Editing a nanobody against a Francisella tularensis virulence factor

Target, the Francisella virulence factor: GSHMETKGVYLPKYSAELPPTDPSQVRVYNLQYQSDTQGNIGQVRTSTHVSNEKDFQKLCDKNLKEAIKLAAQHGAHEIKYICLYPEGQINELSSVQLRGYAFRD

Starting nanobody (both chains are numbered sequentially): QVQLAETGGGLVQPGGARTLSCAASESVSSFFFMGWYRQAPGKPRELVAEIFSSGGLNYGDSLKGRFTISRDNAANTVNLQMNNLAPEDTALYYCNAVKLGREPNILYWGQGTQVTVSS

Predicted complex (target, then binder):
Amino acid sequence: GSHMETKGVYLPKYSAELPPTDPSQVRVYNLQYQSDTQGNIGQVRTSTHVSNEKDFQKLCDKNLKEAIKLAAQHGAHEIKYICLYPEGQINELSSVQLRGYAFRD
Amino acid sequence: QVQLAETGGGLVQPGGARTLSCAASESVSSFFFMGWYRQAPGKPRELVAEIFSSGGLNYGDSLKGRFTISRDNAANTVNLQMNNLAPEDTALYYCNAVKLGREPNILYWGQGTQVTVSS
């Protein structure tokens, strides 16, 4: 399997900090259609280098686990996400990325 | 299958302005987002700006107020207006884009256009 470190950042929509939520209770939705969403509290961005892992779904899942943690740390009750896959020939510098859109009720 | 082509780079004097354009092989309004990133030598690639299909905008923290992203449907470009340029803005600027609804969702990149702010 792949043992790759996933890196993530949170991009708040505004400067006020919100109380964290429980990551296990965050509602999670995969965006499958064109839709306009930027989150009502912010965005999460994660990246995992492909390295020797060829199962991109596993890499997407690693990104999602980190994204849920980050969204919860910043007060989200819900995250909508999409995984983004590299174009063309894949090498060790390629990455699977995730864009997450964080929502608070 | 999506092709992106950046134009507008070059040499600029400090305090100057420049507009970068990203032409796409498909309608620029059909992407979930299009955006600009930049990479200076020895530094990681960083977000400059993104524009979403809704018209929503996202800017890098250090660039707020000086750079403006916009979509020009008539020209079929996404443009980055850069004002009050400084040597630290010297970088290779890349356009990127994503369409939803096709698994896997590919993040497309252009080849980049160099902006050099002379000292």

Every structure and outcome here is a prediction, with no binding measurements behind it.

Round 1. Problem: Label the E50D variant as a predicted gain, loss or neutral for binding. Solution: A large loss. In the parent, the best design so far, E50 in CDR2 forms salt bridges with target R45 and R99. Aspartate keeps the charge but is one carbon shorter. The variant cannot be placed reliably on the target, perhaps because reach matters in this parent.

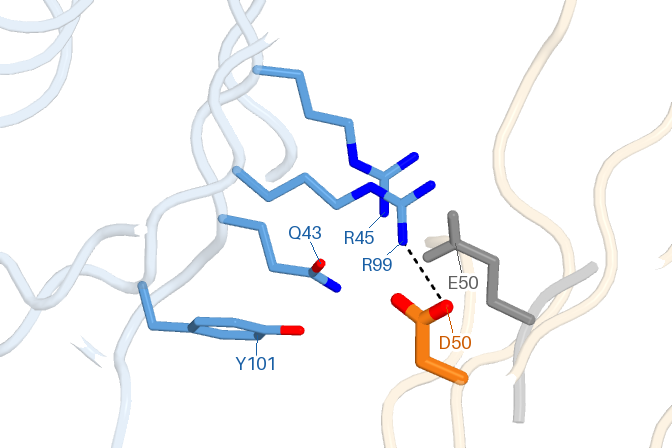
E50D near target R45 and R99, with the old side chain gray, the new one orange and the target blue. Throughout, dashed lines are the polar contacts of just the one model drawn; the text follows the consensus of the predictions, so the two can differ.

Round 2. Problem: Do F32I and I106F reduce the binder's predicted affinity? Solution: Yes, sharply. F32 in CDR1 rests against target L31 and Y101, and I106 in CDR3 against target Y85 and E87. Both positions stay hydrophobic but change shape, and no dependable complex emerges. Either edit could be responsible.

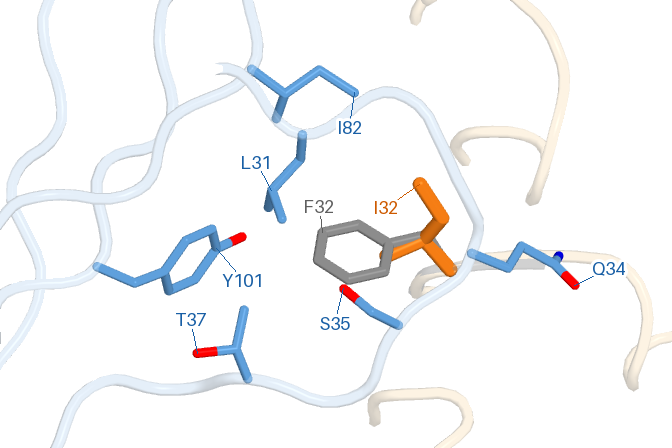
F32I near target L31, I82 and Y101.

Round 3. Problem: Do F52Q and I106Y make this a better binder in the model? Solution: No, a much worse one. Glutamine removes the CDR2 ring that meets target Y101, while tyrosine adds bulk beside target Y85 and E87. The binding position becomes uncertain, and the two effects cannot be separated.

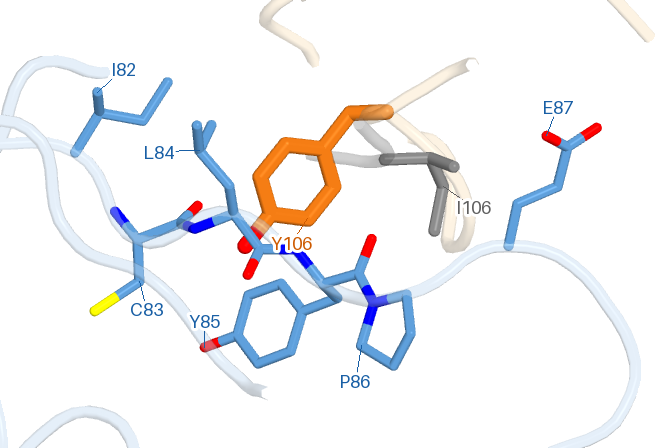
I106Y near target Y85, P86 and E87.

Round 4. Problem: Could F52Y and S53Y cost the binder some of its predicted grip? Solution: No, the grip tightens. Y52 keeps the ring against target Y101, adds a hydrogen bond to it and reaches target Q38. Y53 meets target Q34, where serine had no steady partner. These gains seem to outweigh losing E50's bridge to target R99 and N105's contact with target I82. Both edits enter the parent.

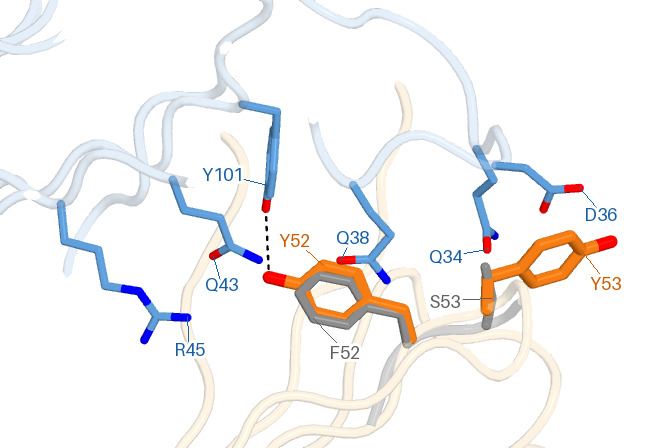
F52Y and S53Y near target Q34, Q38 and Y101.

Round 5. Problem: Is I106N a computed gain, loss or neutral? Solution: A large loss. Asparagine is about isoleucine's size but polar, and the model finds no trustworthy arrangement. The position beside target Y85 and E87 appears to need a nonpolar side chain.

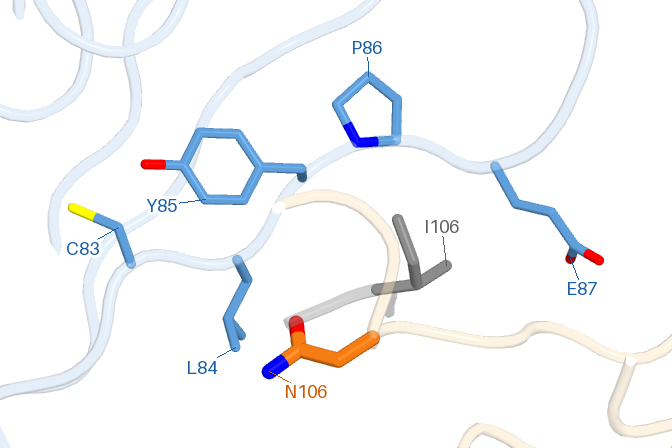
I106N near target Y85, P86 and E87.

Round 6. Problem: Do E50D and V98L lower the expected affinity? Solution: Yes, greatly. E50 now bridges only to target R45, and V98 in CDR3 sits against target L84. With the acid shortened and the hydrophobic residue enlarged, the complex is too uncertain to read. This round alone cannot assign the blame.

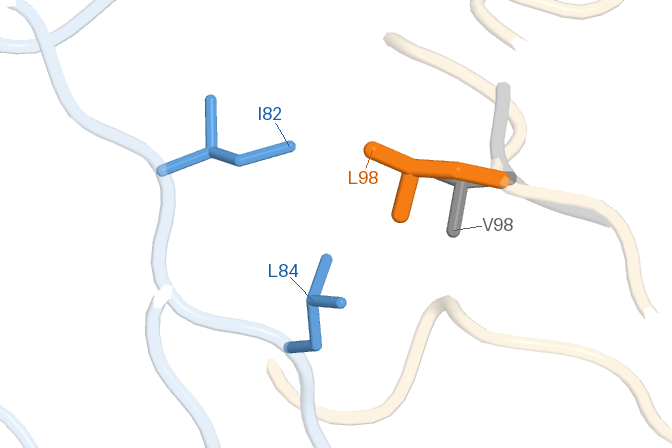
V98L near target I82 and L84.

Round 7. Problem: Do F32N and Y52H give a better predicted binder? Solution: No, a far worse one. In this parent F32 touches target I82 and Y101, while Y52 meets target Q38 and hydrogen-bonds to Y101. Both replacements are smaller and more polar, which may strip too much surface from around Y101. No convincing placement remains.

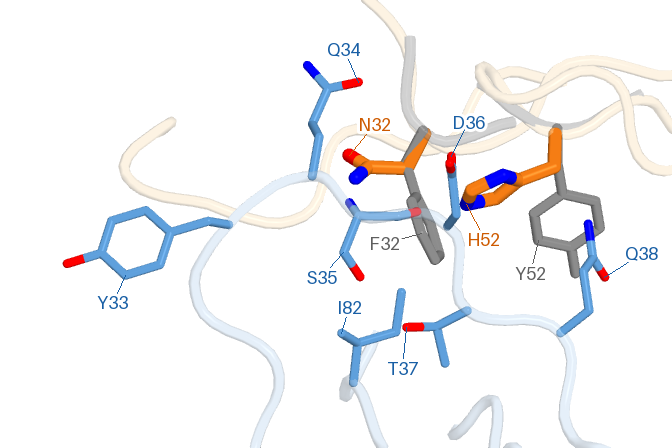
Y52H and F32N near target Q34, Q38 and I82.

Round 8. Problem: Could I106V loosen the modelled grip? Solution: No, it stays about as before. Valine gives up target Y85 but keeps E87. Unlike asparagine, it preserves a branched, nonpolar side chain, which seems to be enough. The parent keeps I106.

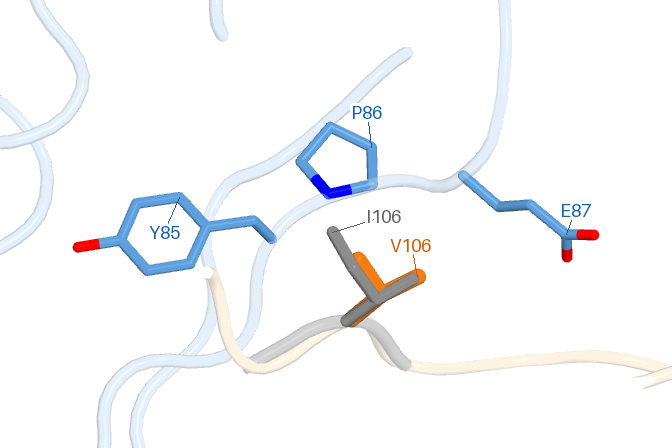
I106V near target Y85, P86 and E87.

Round 9. Problem: Label E50D, made alone on the current parent, as a predicted gain, loss or neutral. Solution: A gain. E50 reaches only target R45, whereas D50 bridges to both R45 and R99. Binder F33 also gains contact with R99, and Y52 hydrogen-bonds to it. The same edit failed in round 1, so its value apparently depends on having Y52, Y53 or both. It also points to V98L as the trouble in round 6. D50 is carried forward.

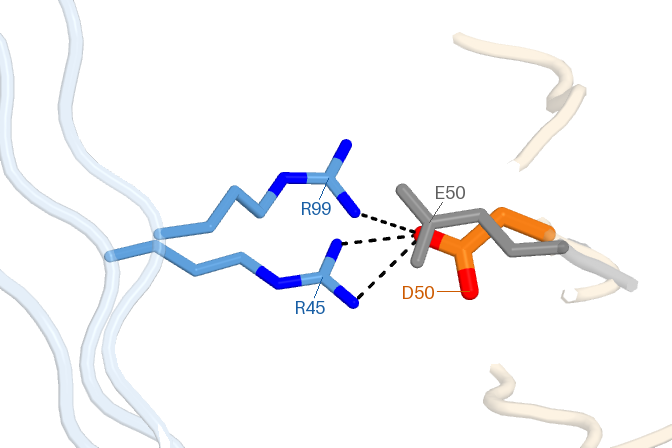
E50D near target R45 and R99.

Round 10. Problem: Do Y52V and S54R reduce the computed affinity? Solution: Yes, by a lot. V52 still touches target Y101 but cannot make tyrosine's hydrogen bonds to it and R99. S54 in CDR2 lay against target D36 and hydrogen-bonded to Q38; R54 only grazes S35 and D36. The binder shifts, D50 loses target R99, and L100 loses target Q34 and I82. New contacts from N105 to target I82 and C83 evidently do not compensate.

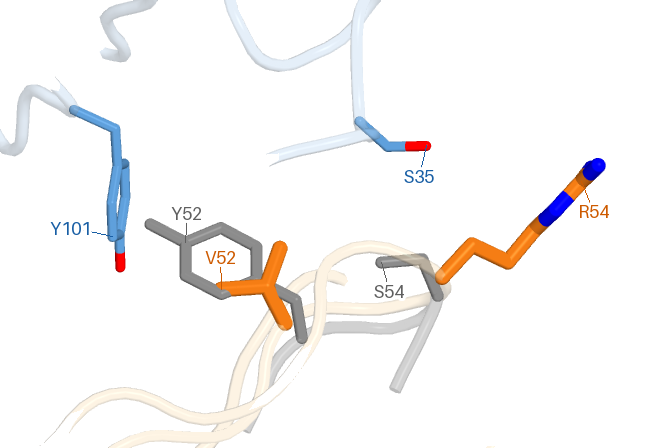
Y52V and S54R near target S35 and Y101.

Round 11. Problem: Does S30F improve the binder in the model? Solution: No, it is much the same. S30 in CDR1 has a backbone hydrogen bond with target Q34, while F30 finds no lasting partner. Binder I106 also loses target P86. Neither contact seems essential, and S30 stays.

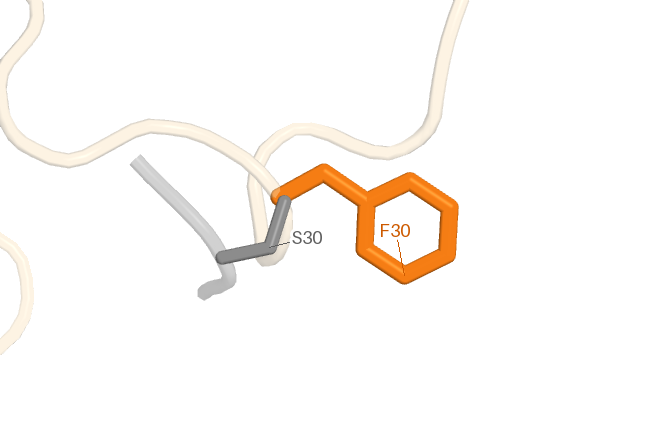
The S30F edit, with no target residue close enough to draw.

Round 12. Problem: Could F31M and S54L cost some predicted grip? Solution: Yes, a great deal. F31 in CDR1 only brushes target Q34. Leucine at 54 is bulkier than serine and has no hydroxyl to offer target D36 or Q38. The variant has no credible placement. Position 54 is the likelier cause, though neither edit is tested alone.

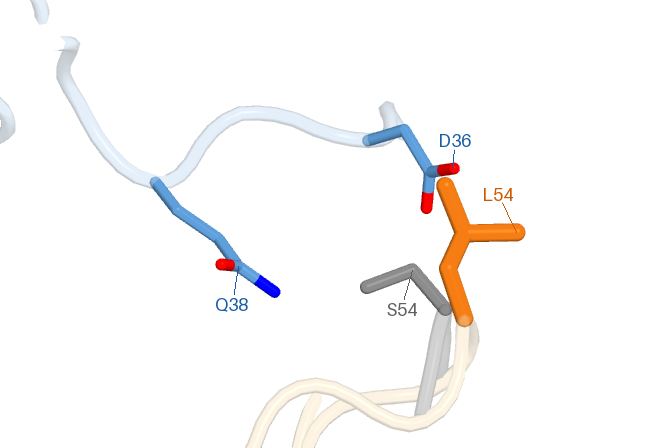
S54L near target D36 and Q38.

Round 13. Problem: Is F33R a modelled gain, loss or neutral? Solution: A large loss. F33 in CDR1 lies against target L84 and R99. Arginine would put a positive charge beside both a hydrophobic residue and another arginine, a plausible reason that no reliable complex forms in the model.

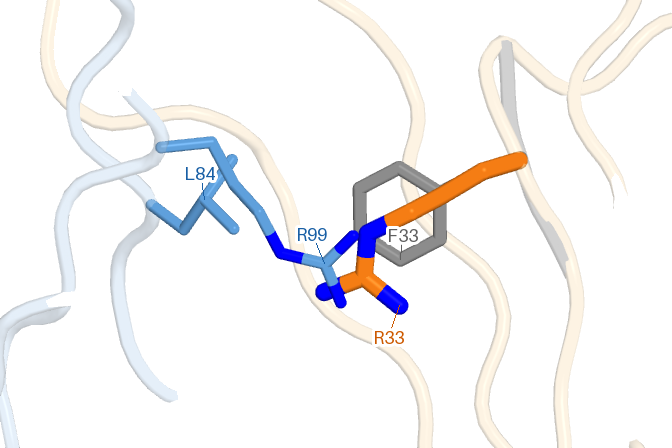
F33R near target L84 and R99.

Round 14. Problem: Does L100T reduce the predicted affinity? Solution: No, it leaves it about as is. L100 in CDR3 contacts target Y33, Q34 and I82, which the smaller threonine only skims. Binder N105 picks up I82, perhaps compensating, while L107 loses target L84. The parent keeps L100.

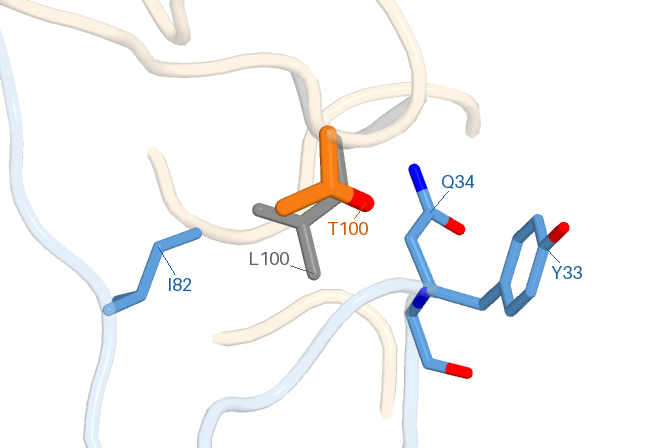
L100T near target Y33, Q34 and I82.

Round 15. Problem: Are D50Y and S54R expected to make a better binder? Solution: No, a much worse one. Tyrosine removes the charge that pairs with target R45 and R99, and arginine again replaces the small serine beside target D36 and Q38. Either could explain why the model cannot settle on a complex.

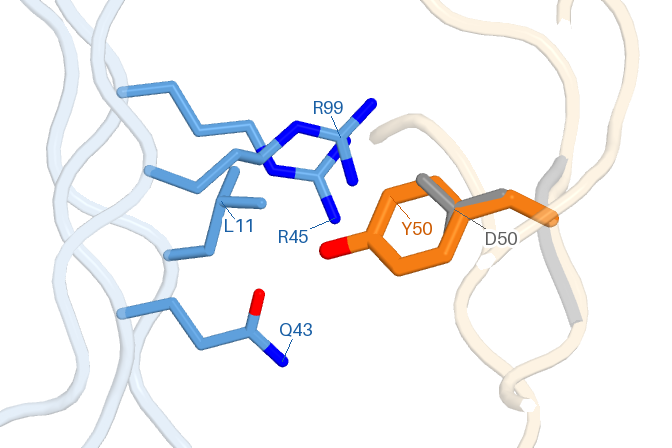
D50Y near target Q43, R45 and R99.

Round 16. Problem: Could Y108P weaken the computed grip? Solution: Yes, severely. Y108 in CDR3 rests against target E87, and with proline the binder's position becomes doubtful. Proline removes the aromatic ring and constrains the backbone, possibly disturbing the hydrogen bond between the backbones of neighbouring L107 and target Y85.

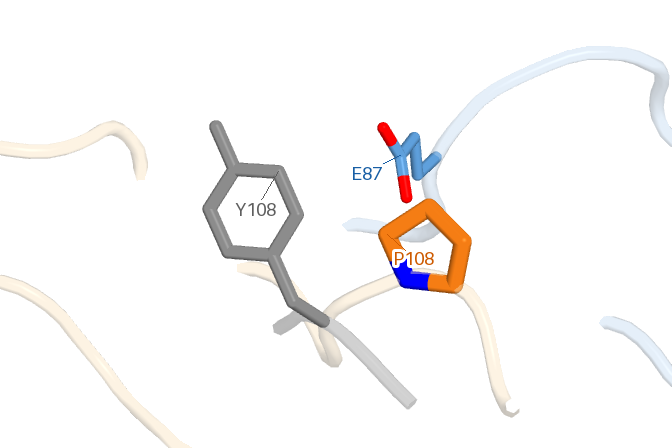
Y108P near target E87.

Round 17. Problem: Label the variant with N105F and I106L as a predicted gain, loss or neutral. Solution: A gain. F105 in CDR3 keeps asparagine's backbone pairing with target Y85 and spreads its ring over target Q32, Y33, Q34 and I82. L106 retains target E87 but gives up Y85 and P86. Binder R102 gains target Y33, while L100 loses Y33 and I82, and F32 loses target Y101. The new ring is the likely driver, although it is not tested alone. Both edits join the parent.

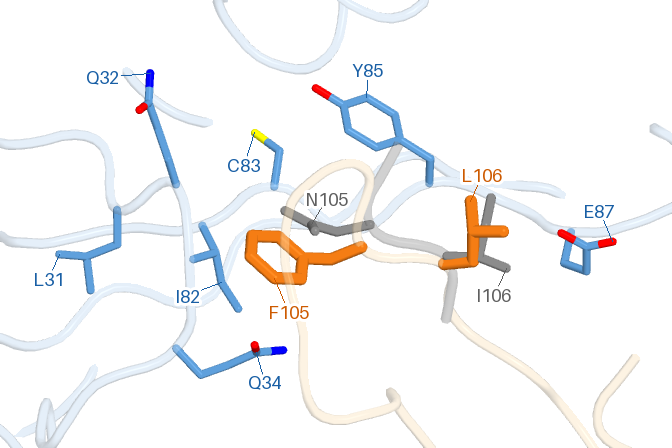
N105F and I106L near target Q32, Q34, I82, Y85 and E87.

Round 18. Problem: Do R102A and P104I lower the predicted affinity? Solution: Yes, steeply. Alanine removes the long CDR3 side chain lying against target Y33. P104 makes only glancing contact with target Y85, but its rigidity may shape the loop. With no dependable structure for the variant, the cause stays open.

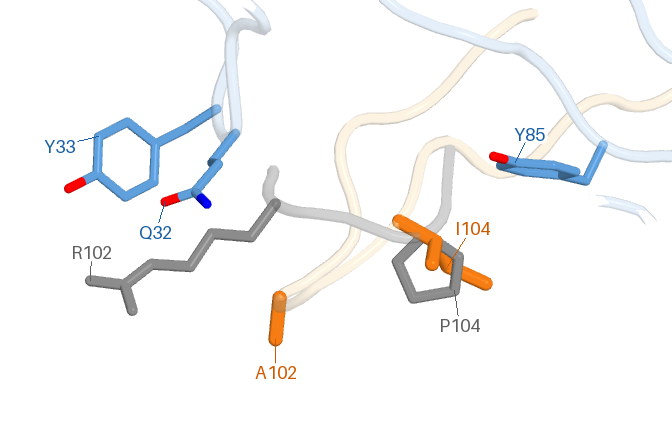
R102A and P104I near target Q32, Y33 and Y85.

The best design comes from round 17 and carries E50D, F52Y, S53Y, N105F and I106L. Its interface is modelled with confidence, and it is predicted to bind far better than the start.

Final sequence: QVQLAETGGGLVQPGGARTLSCAASESVSSFFFMGWYRQAPGKPRELVADIYYSGGLNYGDSLKGRFTISRDNAANTVNLQMNNLAPEDTALYYCNAVKLGREPFLLYWGQGTQVTVSS

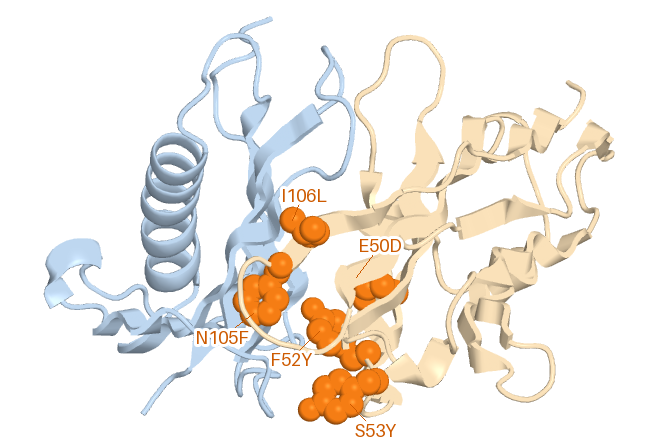
The final complex, with the target pale blue, the binder pale orange and the changed side chains as orange spheres.

What does this target want? Around target R45, R99 and Y101, the predictions favor an acid at binder position 50 and tyrosine at 52, with aspartate preferred only once Y52 and Y53 are present. Against target L84 they favor F33 and the compact V98, and against target I82, the rings of F32 and F105. Along the target's Y85 strand, they favor backbone pairing from positions 105 and 107, with a branched aliphatic residue at 106 and Y108 beside target E87. Positions 30 and 100 each tolerate the one edit tried.

The predictions disfavor arginine at 33, asparagine at 106, proline at 108 and, by inference, leucine at 98. Rings at 106, large residues at 54, smaller ones at 32 or 52, and changes at 102 and 104 also fare badly, but only in paired edits, so those warnings are less certain.